# Designing a minibinder against the UPF0234 protein Pcatena_07690

The target, the bacterial UPF0234 protein Pcatena_07690: MAKDSSFDVVSTVDMQEVDNAVQQTARELTQRYDLKGSGSSIELAKADATITVCAPAEFVANQVIDILNGRLVKRQVDLKSVRWDKPVAASGDSVRVIGHVVQGIDKECAKKISKDIRDLKLKVKAQIDDDKLRVTSPSRDALQQVISHLRSQDYGIPLQFNNYR

The starting design, a 90-residue minibinder: DDEEEAREYRREFRRIMREADEEERRRQFRQFRALRRRFRGEENEREFLLYTLEALVKYFLRKHDPELYRRFNSPGFRRFLEELLDEFLR

Computed backbone of the complex, before any changes:
Amino acid sequence: MAKDSSFDVVSTVDMQEVDNAVQQTARELTQRYDLKGSGSSIELAKADATITVCAPAEFVANQVIDILNGRLVKRQVDLKSVRWDKPVAASGDSVRVIGHVVQGIDKECAKKISKDIRDLKLKVKAQIDDDKLRVTSPSRDALQQVISHLRSQDYGIPLQFNNYR
Amino acid sequence: DDEEEAREYRREFRRIMREADEEERRRQFRQFRALRRRFRGEENEREFLLYTLEALVKYFLRKHDPELYRRFNSPGFRRFLEELLDEFLR
């Protein structure tokens, strides 16, 4: 009798690497947009897992985010690890943009992933467990097909697959 | 070469400016001119203006021609930015 195999679907990020990228970006802003130039800033609030960008104009905010994205890529942090809200007006005609750093798979995303797995019509079962999913099957081939499919989809967050059994 | 590439950027950016929403274009360029006033008289004025202009151009390229956006960071793009800035400062 064959035993079931399984793996987990998770979404994690190394918050220290995100913080390092944010701090590198903040230093670069001083060099490219000195104290007399722009008034731009970027900060990470680790407790809230949020990045706040302030800039005197939307195009400048986009430049700051582009700098951050370059630093994140260099540190091997998937850019889907940060979901950016639309810019909002701030005092003095400036703009503020908030980025949300991924903290596991939320319920809505987990339900979408689970439904997509079910719709593949493979002999697999997906179970949502708090901030992750477990996928189980007697067929390792079916599990590989699930992984391949999920990697081809865009759920707005990075997915990692681990805890193979 | 660099001159040919700069002419390509100039041509495509001019096209994008015609296609862009007029109010959005005016708002972003108004903000650019406000930043220009803040840099006036600074020792590194030209370099700050080039960084700012680069950000502005990238904003419109990303929205209107993502393929061209992915090709920037070349000597031709830098030459284009310098020529564009010179036109702004006339």

The site consisted of a target loop running from Y33 to G39, the loop residues P56 and A57, and a helix bearing E58, F59, Q63 and D66. From helix 2 of the starting binder, Q28, Q31 and L35 rested on target F59, A57 and P56, respectively, while R38 and F39 met the loop at target G37 and S38. From helix 3, F48 lay against target D34, and T52, A55, L56 and Y59 gathered around target F59. Salt bridges joined binder E42 to target K36 and binder R62 to target D66.

All structures and binding outcomes described here were predicted by computation, and none was measured in an experiment. Each mutant carried one or two replacements in the binder and was compared with the template, meaning the best design up to that point.

## Near target F59 and D66

F32R, in helix 2, was predicted to weaken binding. The original phenylalanine only grazed target F59, and the arginine mutant could not be placed on the target with confidence. A charged group may have been a poor neighbor for the target's aromatic ring, or the phenylalanine may have supported the binder's own fold.

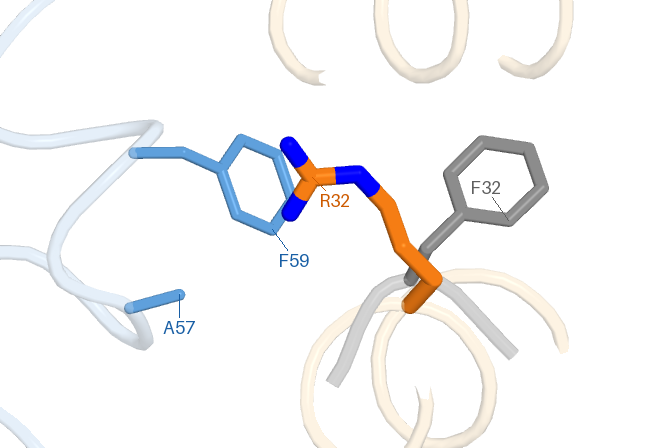
F32R laid onto the template's pose near target A57 and F59, with the old side chain in gray, the new one in orange and target residues in blue. In every panel, a dashed line is a polar contact in that particular model; a bond that most other predictions lack is treated as absent in the text.

With R62H, in helix 3, predicted affinity was higher. The arginine had formed a salt bridge with target D66, whereas histidine held no lasting contact. Elsewhere, binder Q31 settled against target F59, binder E43 gained packing and a backbone hydrogen bond with target Y33, and binder E24 no longer sat near the like charge of target E58. These indirect changes may have outweighed the lost bridge. R62H was carried forward.

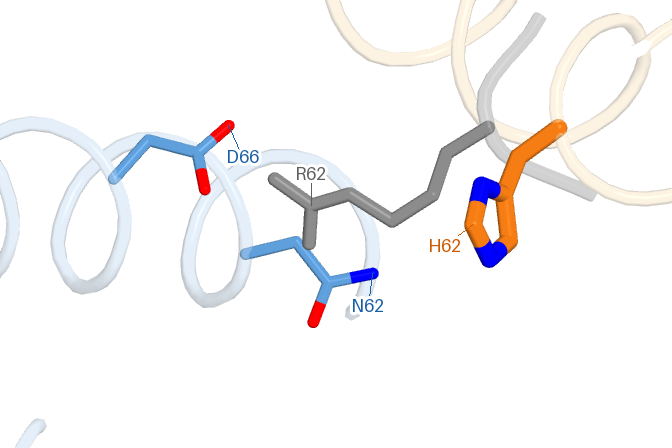
R62H beside target N62 and D66.

F32N was expected to make a much weaker binder. The light touch of phenylalanine on target F59 again gave way to a complex that could not be modelled reliably. Since a long charged residue and a short polar one both fared poorly, position 32 probably needed hydrophobic bulk more than its modest target contact suggested.

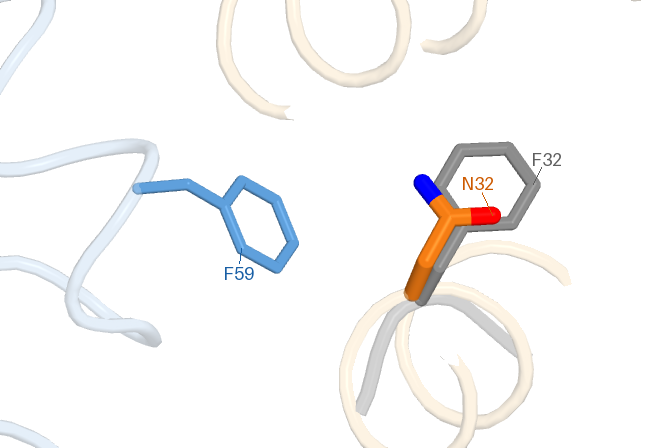
F32N shown with target F59.

## The target loop and the middle of helix 3

The double replacement M17L/F48L was predicted to strengthen binding. Position 17, in helix 1, had no persistent target contact as either methionine or leucine. In helix 3, F48 had been resting on target S38 in this template, and L48 reached target L35 and G37 as well. Binder R38 lost its hydrogen bond to the backbone of target S38, and binder F39 came off target G37. The smaller, branched leucine plausibly fitted the loop better, although neither replacement was tested alone. Both entered the template.

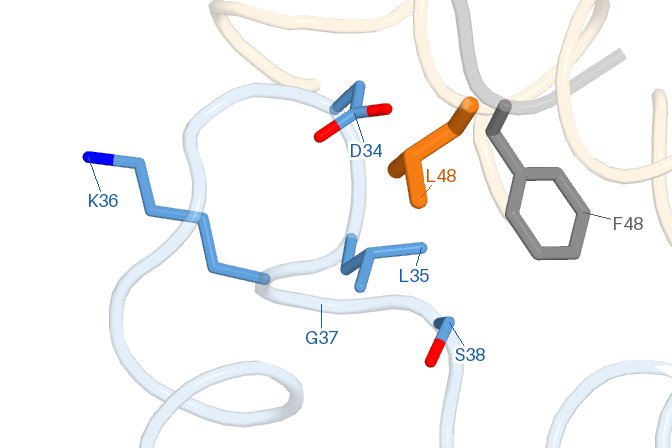
F48L against the target loop residues D34, L35, K36, G37 and S38.

A55F, in helix 3, lowered predicted affinity. Alanine had fitted against target F59 and Q63, and phenylalanine added target D34 and L35, but the binder shifted. Binder R27, Q28 and Q31 formed polar contacts with target E58, while Q31 left target F59, F39 left target S38, and E43 lost its hydrogen bond to target Y33. The ring was apparently too large to fit without displacing the rest of the interface.

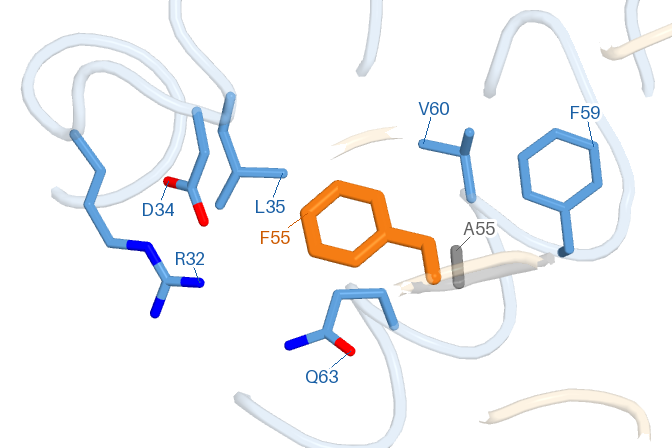
A55F among target R32, D34, L35, F59, V60 and Q63.

A55F/L56W was predicted to diminish binding greatly. Both original residues had lain against target F59, with A55 also touching target Q63, and no dependable arrangement emerged for the mutant. The loss exceeded that of A55F alone on the same template, suggesting that a neighboring tryptophan worsened the crowding.

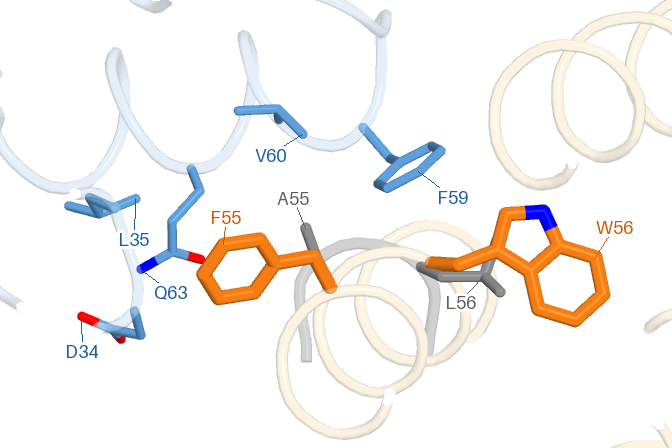
A55F/L56W with target D34, L35, F59, V60 and Q63.

The T52G mutant was expected to be a weaker binder. Threonine in helix 3 had packed against target F59, which glycine hardly reached, and a new salt bridge between binder R27 and target E58 did not make up the difference. Removing the side chain probably left a gap beside the ring. Glycine also tends to destabilize helices, which may have added to the cost.

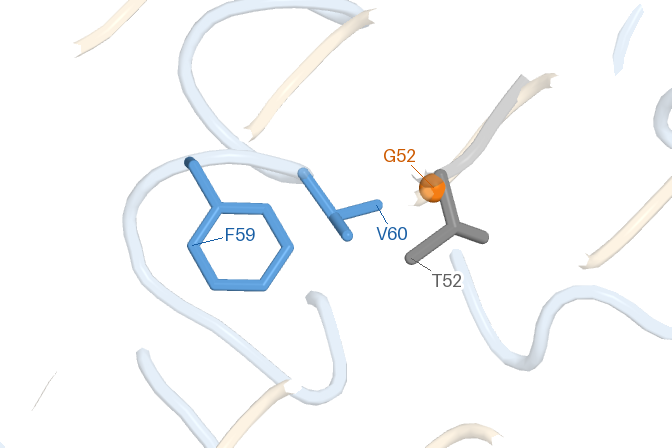
T52G next to target F59 and V60.

Predicted affinity fell sharply with Y51H, also in helix 3. Tyrosine had spanned the two parts of the site, touching target L35 in the loop and target Q63 in the helix. Histidine met target D34 instead, and the binder moved, separating its Q31, L35 and F39 from target F59, P56 and S38, respectively. New contacts appeared, including a salt bridge from binder R30 to target D93, but the smaller, more polar ring seemed unable to hold the original arrangement.

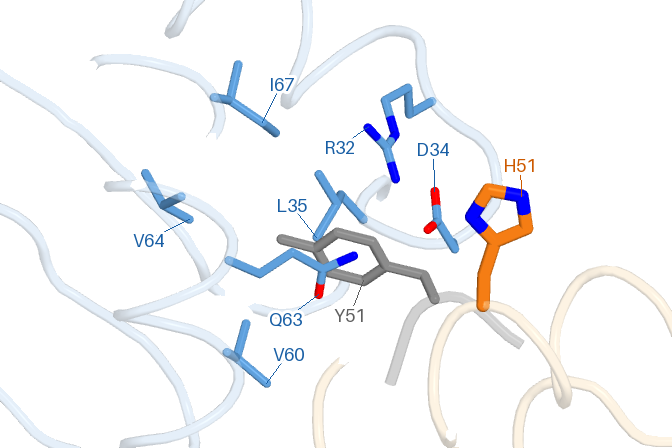
Y51H with target R32, D34, L35, V60, Q63, V64 and I67.

L48D was predicted to weaken binding severely. Leucine had covered target L35, G37 and S38, whereas aspartate lay against target Y33 and D34 in a displaced complex. Binder Q28 and F32 gained packing on target F59, but the same three helix 2 contacts were lost as with Y51H. The likely penalty was twofold: hydrophobic packing on the loop disappeared, and a negative charge arrived beside the acidic target D34.

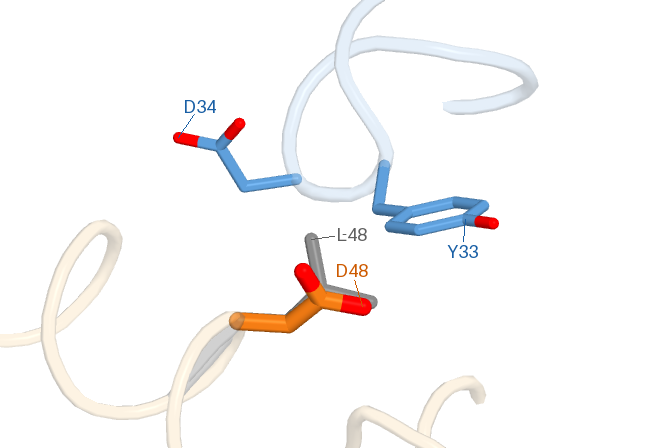
L48D near target Y33 and D34, with the old binder laid onto the new pose.

## Along helix 2 and its neighbors

Q28V gave a much lower predicted affinity. Glutamine only brushed target F59 in this template, and valine packed against it more fully. However, the binder shifted, bringing its E24 close to the like charge of target E58 and losing contacts with target S38 and Y33, along with the packing of binder Q31 on target F59. A local hydrophobic gain seemingly came at the expense of the wider fit, and valine's β-branched side chain may also have suited the helix poorly.

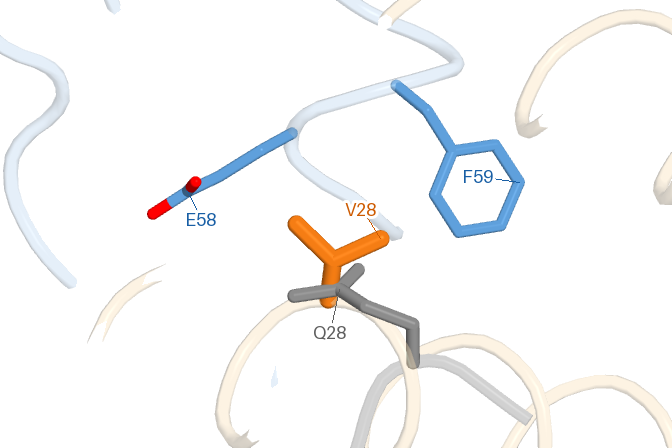
Q28V beside target E58 and F59.

Q28I/R38L was expected to be a far weaker binder. Both helix 2 residues had made only glancing contacts, Q28 with target F59 and R38 with target G39 and P56. The mutant's placement was too uncertain for its contacts to explain the result. Two polar side chains had become hydrophobic at once, and the loss could not be assigned to either one.

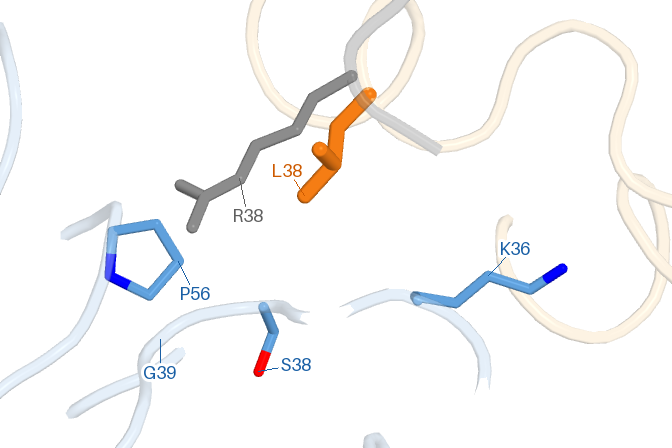
R38L with target K36, S38, G39 and P56.

F39D/L56F was predicted to diminish binding. In helix 2, F39 had leaned on target S38, and aspartate found no stable partner. In helix 3, position 56 stayed against target F59 as phenylalanine. The binder changed position, gaining polar contacts with target E58 while its E43 and N44 lost hydrogen bonds to target Y33. Lost packing on the loop, extra bulk at position 56, or both could have been responsible.

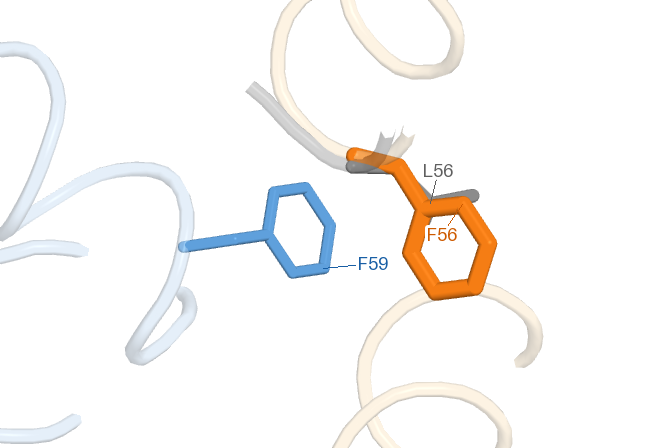
L56F against target F59.

## Helix 3 along the target helix

H62K was predicted to boost binding. Neither histidine nor lysine made a sustained target contact, but binder K58, one helical turn away, gained a salt bridge with target D66 and both a hydrogen bond and packing with target Q63. The benefit therefore appeared to be indirect, perhaps through a change in how K58 was positioned. H62K joined M17L and F48L in the template.

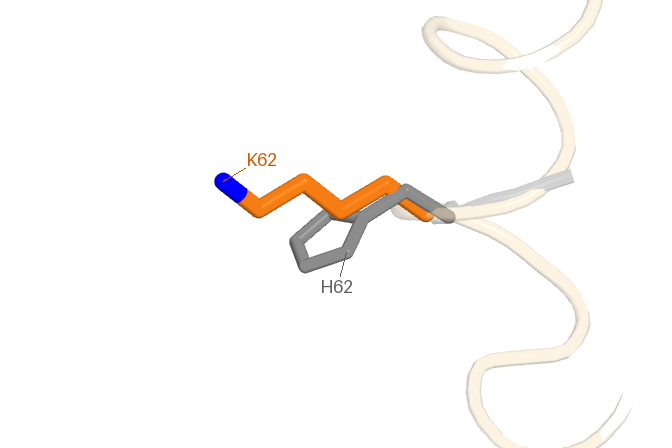
H62K, with no target residue near enough to be drawn.

Y59F left predicted affinity essentially unchanged. Either ring at binder position 59 lay against target E58 and F59, which suggested that the aromatic surface supplied the contact and the tyrosine hydroxyl added little. The template kept its tyrosine.

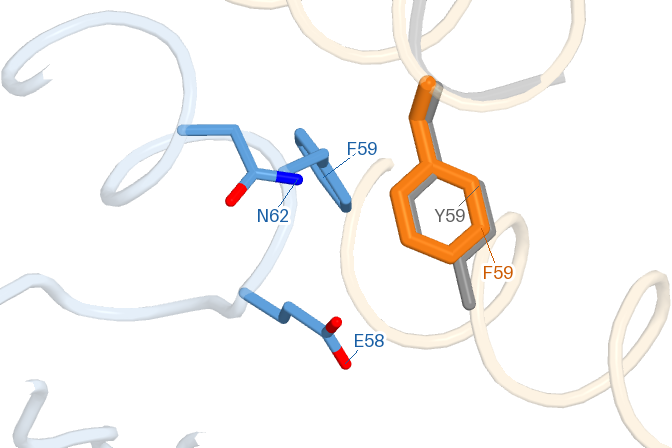
The binder's Y59F beside target E58 and F59.

A55F, now made on the template containing K62, was predicted to weaken binding greatly. As before, phenylalanine kept alanine's contacts with target F59 and Q63 and extended to target D34 and L35. Helix 2 again engaged target E58, while binder Q31, F39 and E43 lost contacts with target F59, S38 and Y33, respectively. The same displacement on two templates strengthened the inference that this position had little room to spare.

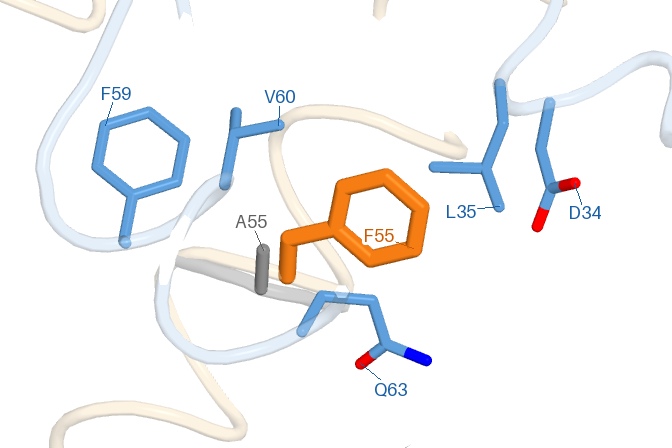
A55F surrounded by target D34, L35, F59, V60 and Q63.

## Around the target loop from Y33 to G39

With R38Q, in helix 2, predicted affinity was lower. Arginine had skimmed target G39 and P56, while the shorter, neutral glutamine made no consistent contact, and binder K58 also lost its packing on target Q63. Arginine's reach or charge may have helped, although such small contact changes explained the result only in part.

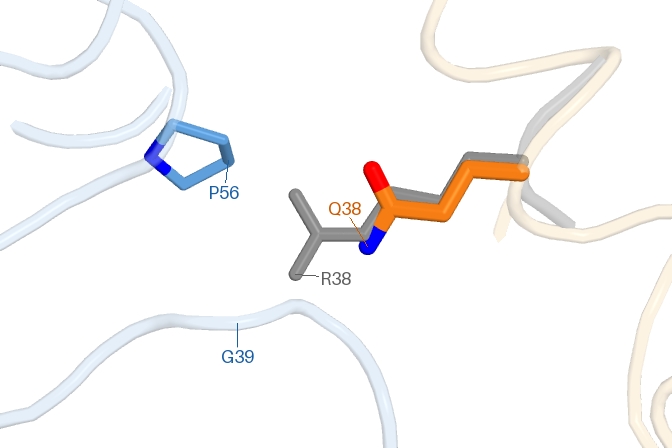
R38Q near target G39 and P56.

The R38H mutant was expected to bind much more weakly. In place of arginine's faint contacts, histidine packed against target G37 and hydrogen-bonded to its backbone. The binder shifted, gaining a salt bridge from its K62 to target D66 but losing the same Q31, F39 and E43 contacts as with A55F. Engaging the loop with a shorter side chain may have drawn the binder out of its more favorable position.

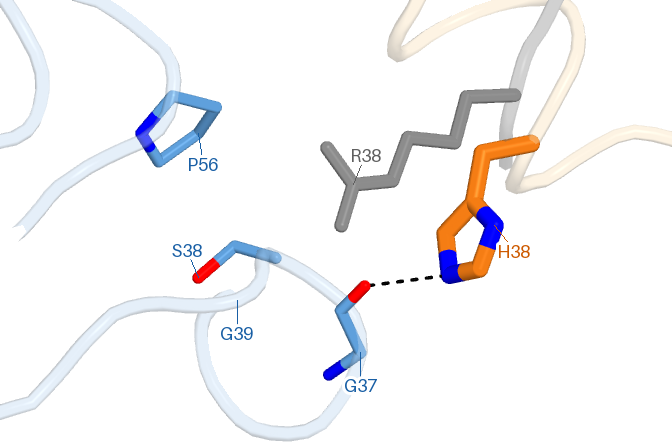
R38H with target G37, S38, G39 and P56.

Y51S caused a large drop in predicted affinity. Serine touched and hydrogen-bonded to target D34, but the tyrosine's packing on target L35 and Q63 was gone. The binder moved, making polar contacts with target E58 and giving up contacts with target Y33 and S38. Together with Y51H, this suggested that position 51 needed a large ring to span loop and helix, and that a new hydrogen bond was no substitute.

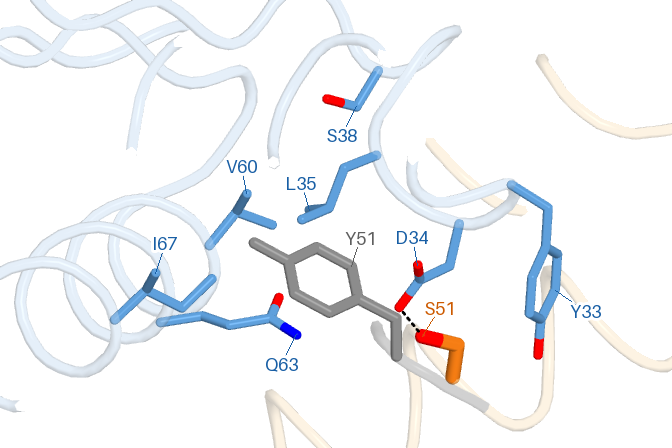
Y51S among target Y33, D34, L35, S38, V60, Q63 and I67.

## The interface as a whole

The best design was the template produced by H62K, which differed from the start by M17L/F48L/R62K. Its predicted affinity was far higher than that of the starting design, and its interface was modelled with confidence.

The final sequence: DDEEEAREYRREFRRILREADEEERRRQFRQFRALRRRFRGEENERELLLYTLEALVKYFLKKHDPELYRRFNSPGFRRFLEELLDEFLR

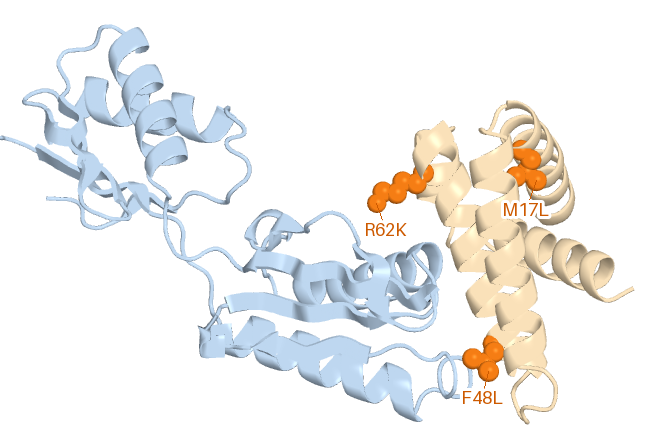
The final complex, with the target in pale blue, the binder in pale orange and the side chains that differ from the start as orange spheres.

The predictions favored a binder that enclosed target F59 while holding on to the neighboring loop. Binder Q31, L35, T52, A55, L56 and Y59 surrounded that ring. The preferred side chains were a small alanine at 55, threonine over glycine at 52, and either tyrosine or phenylalanine at 59, with phenylalanine at 32 and glutamine at 28 nearby. At the target loop, the favored combination was leucine at binder position 48, tyrosine at 51 and arginine at 38, accompanied by F39 on target S38 and by E43, N44 and E47 around target Y33. Along the target helix, binder K58 engaged target Q63 and D66, binder Y69 hydrogen-bonded to D66, and lysine was preferred at 62 despite having no steady contact itself.

The predictions disfavored bulk at binder position 55, polar residues at 32, a negative charge at 48, valine at 28, and shorter side chains at 38, 51 or 52. Several mutants with lower predicted affinity gained salt bridges or hydrogen bonds, often to target E58, while losing part of their hold on target F59 and the loop. Keeping both of those regions seated was favored over adding contacts elsewhere.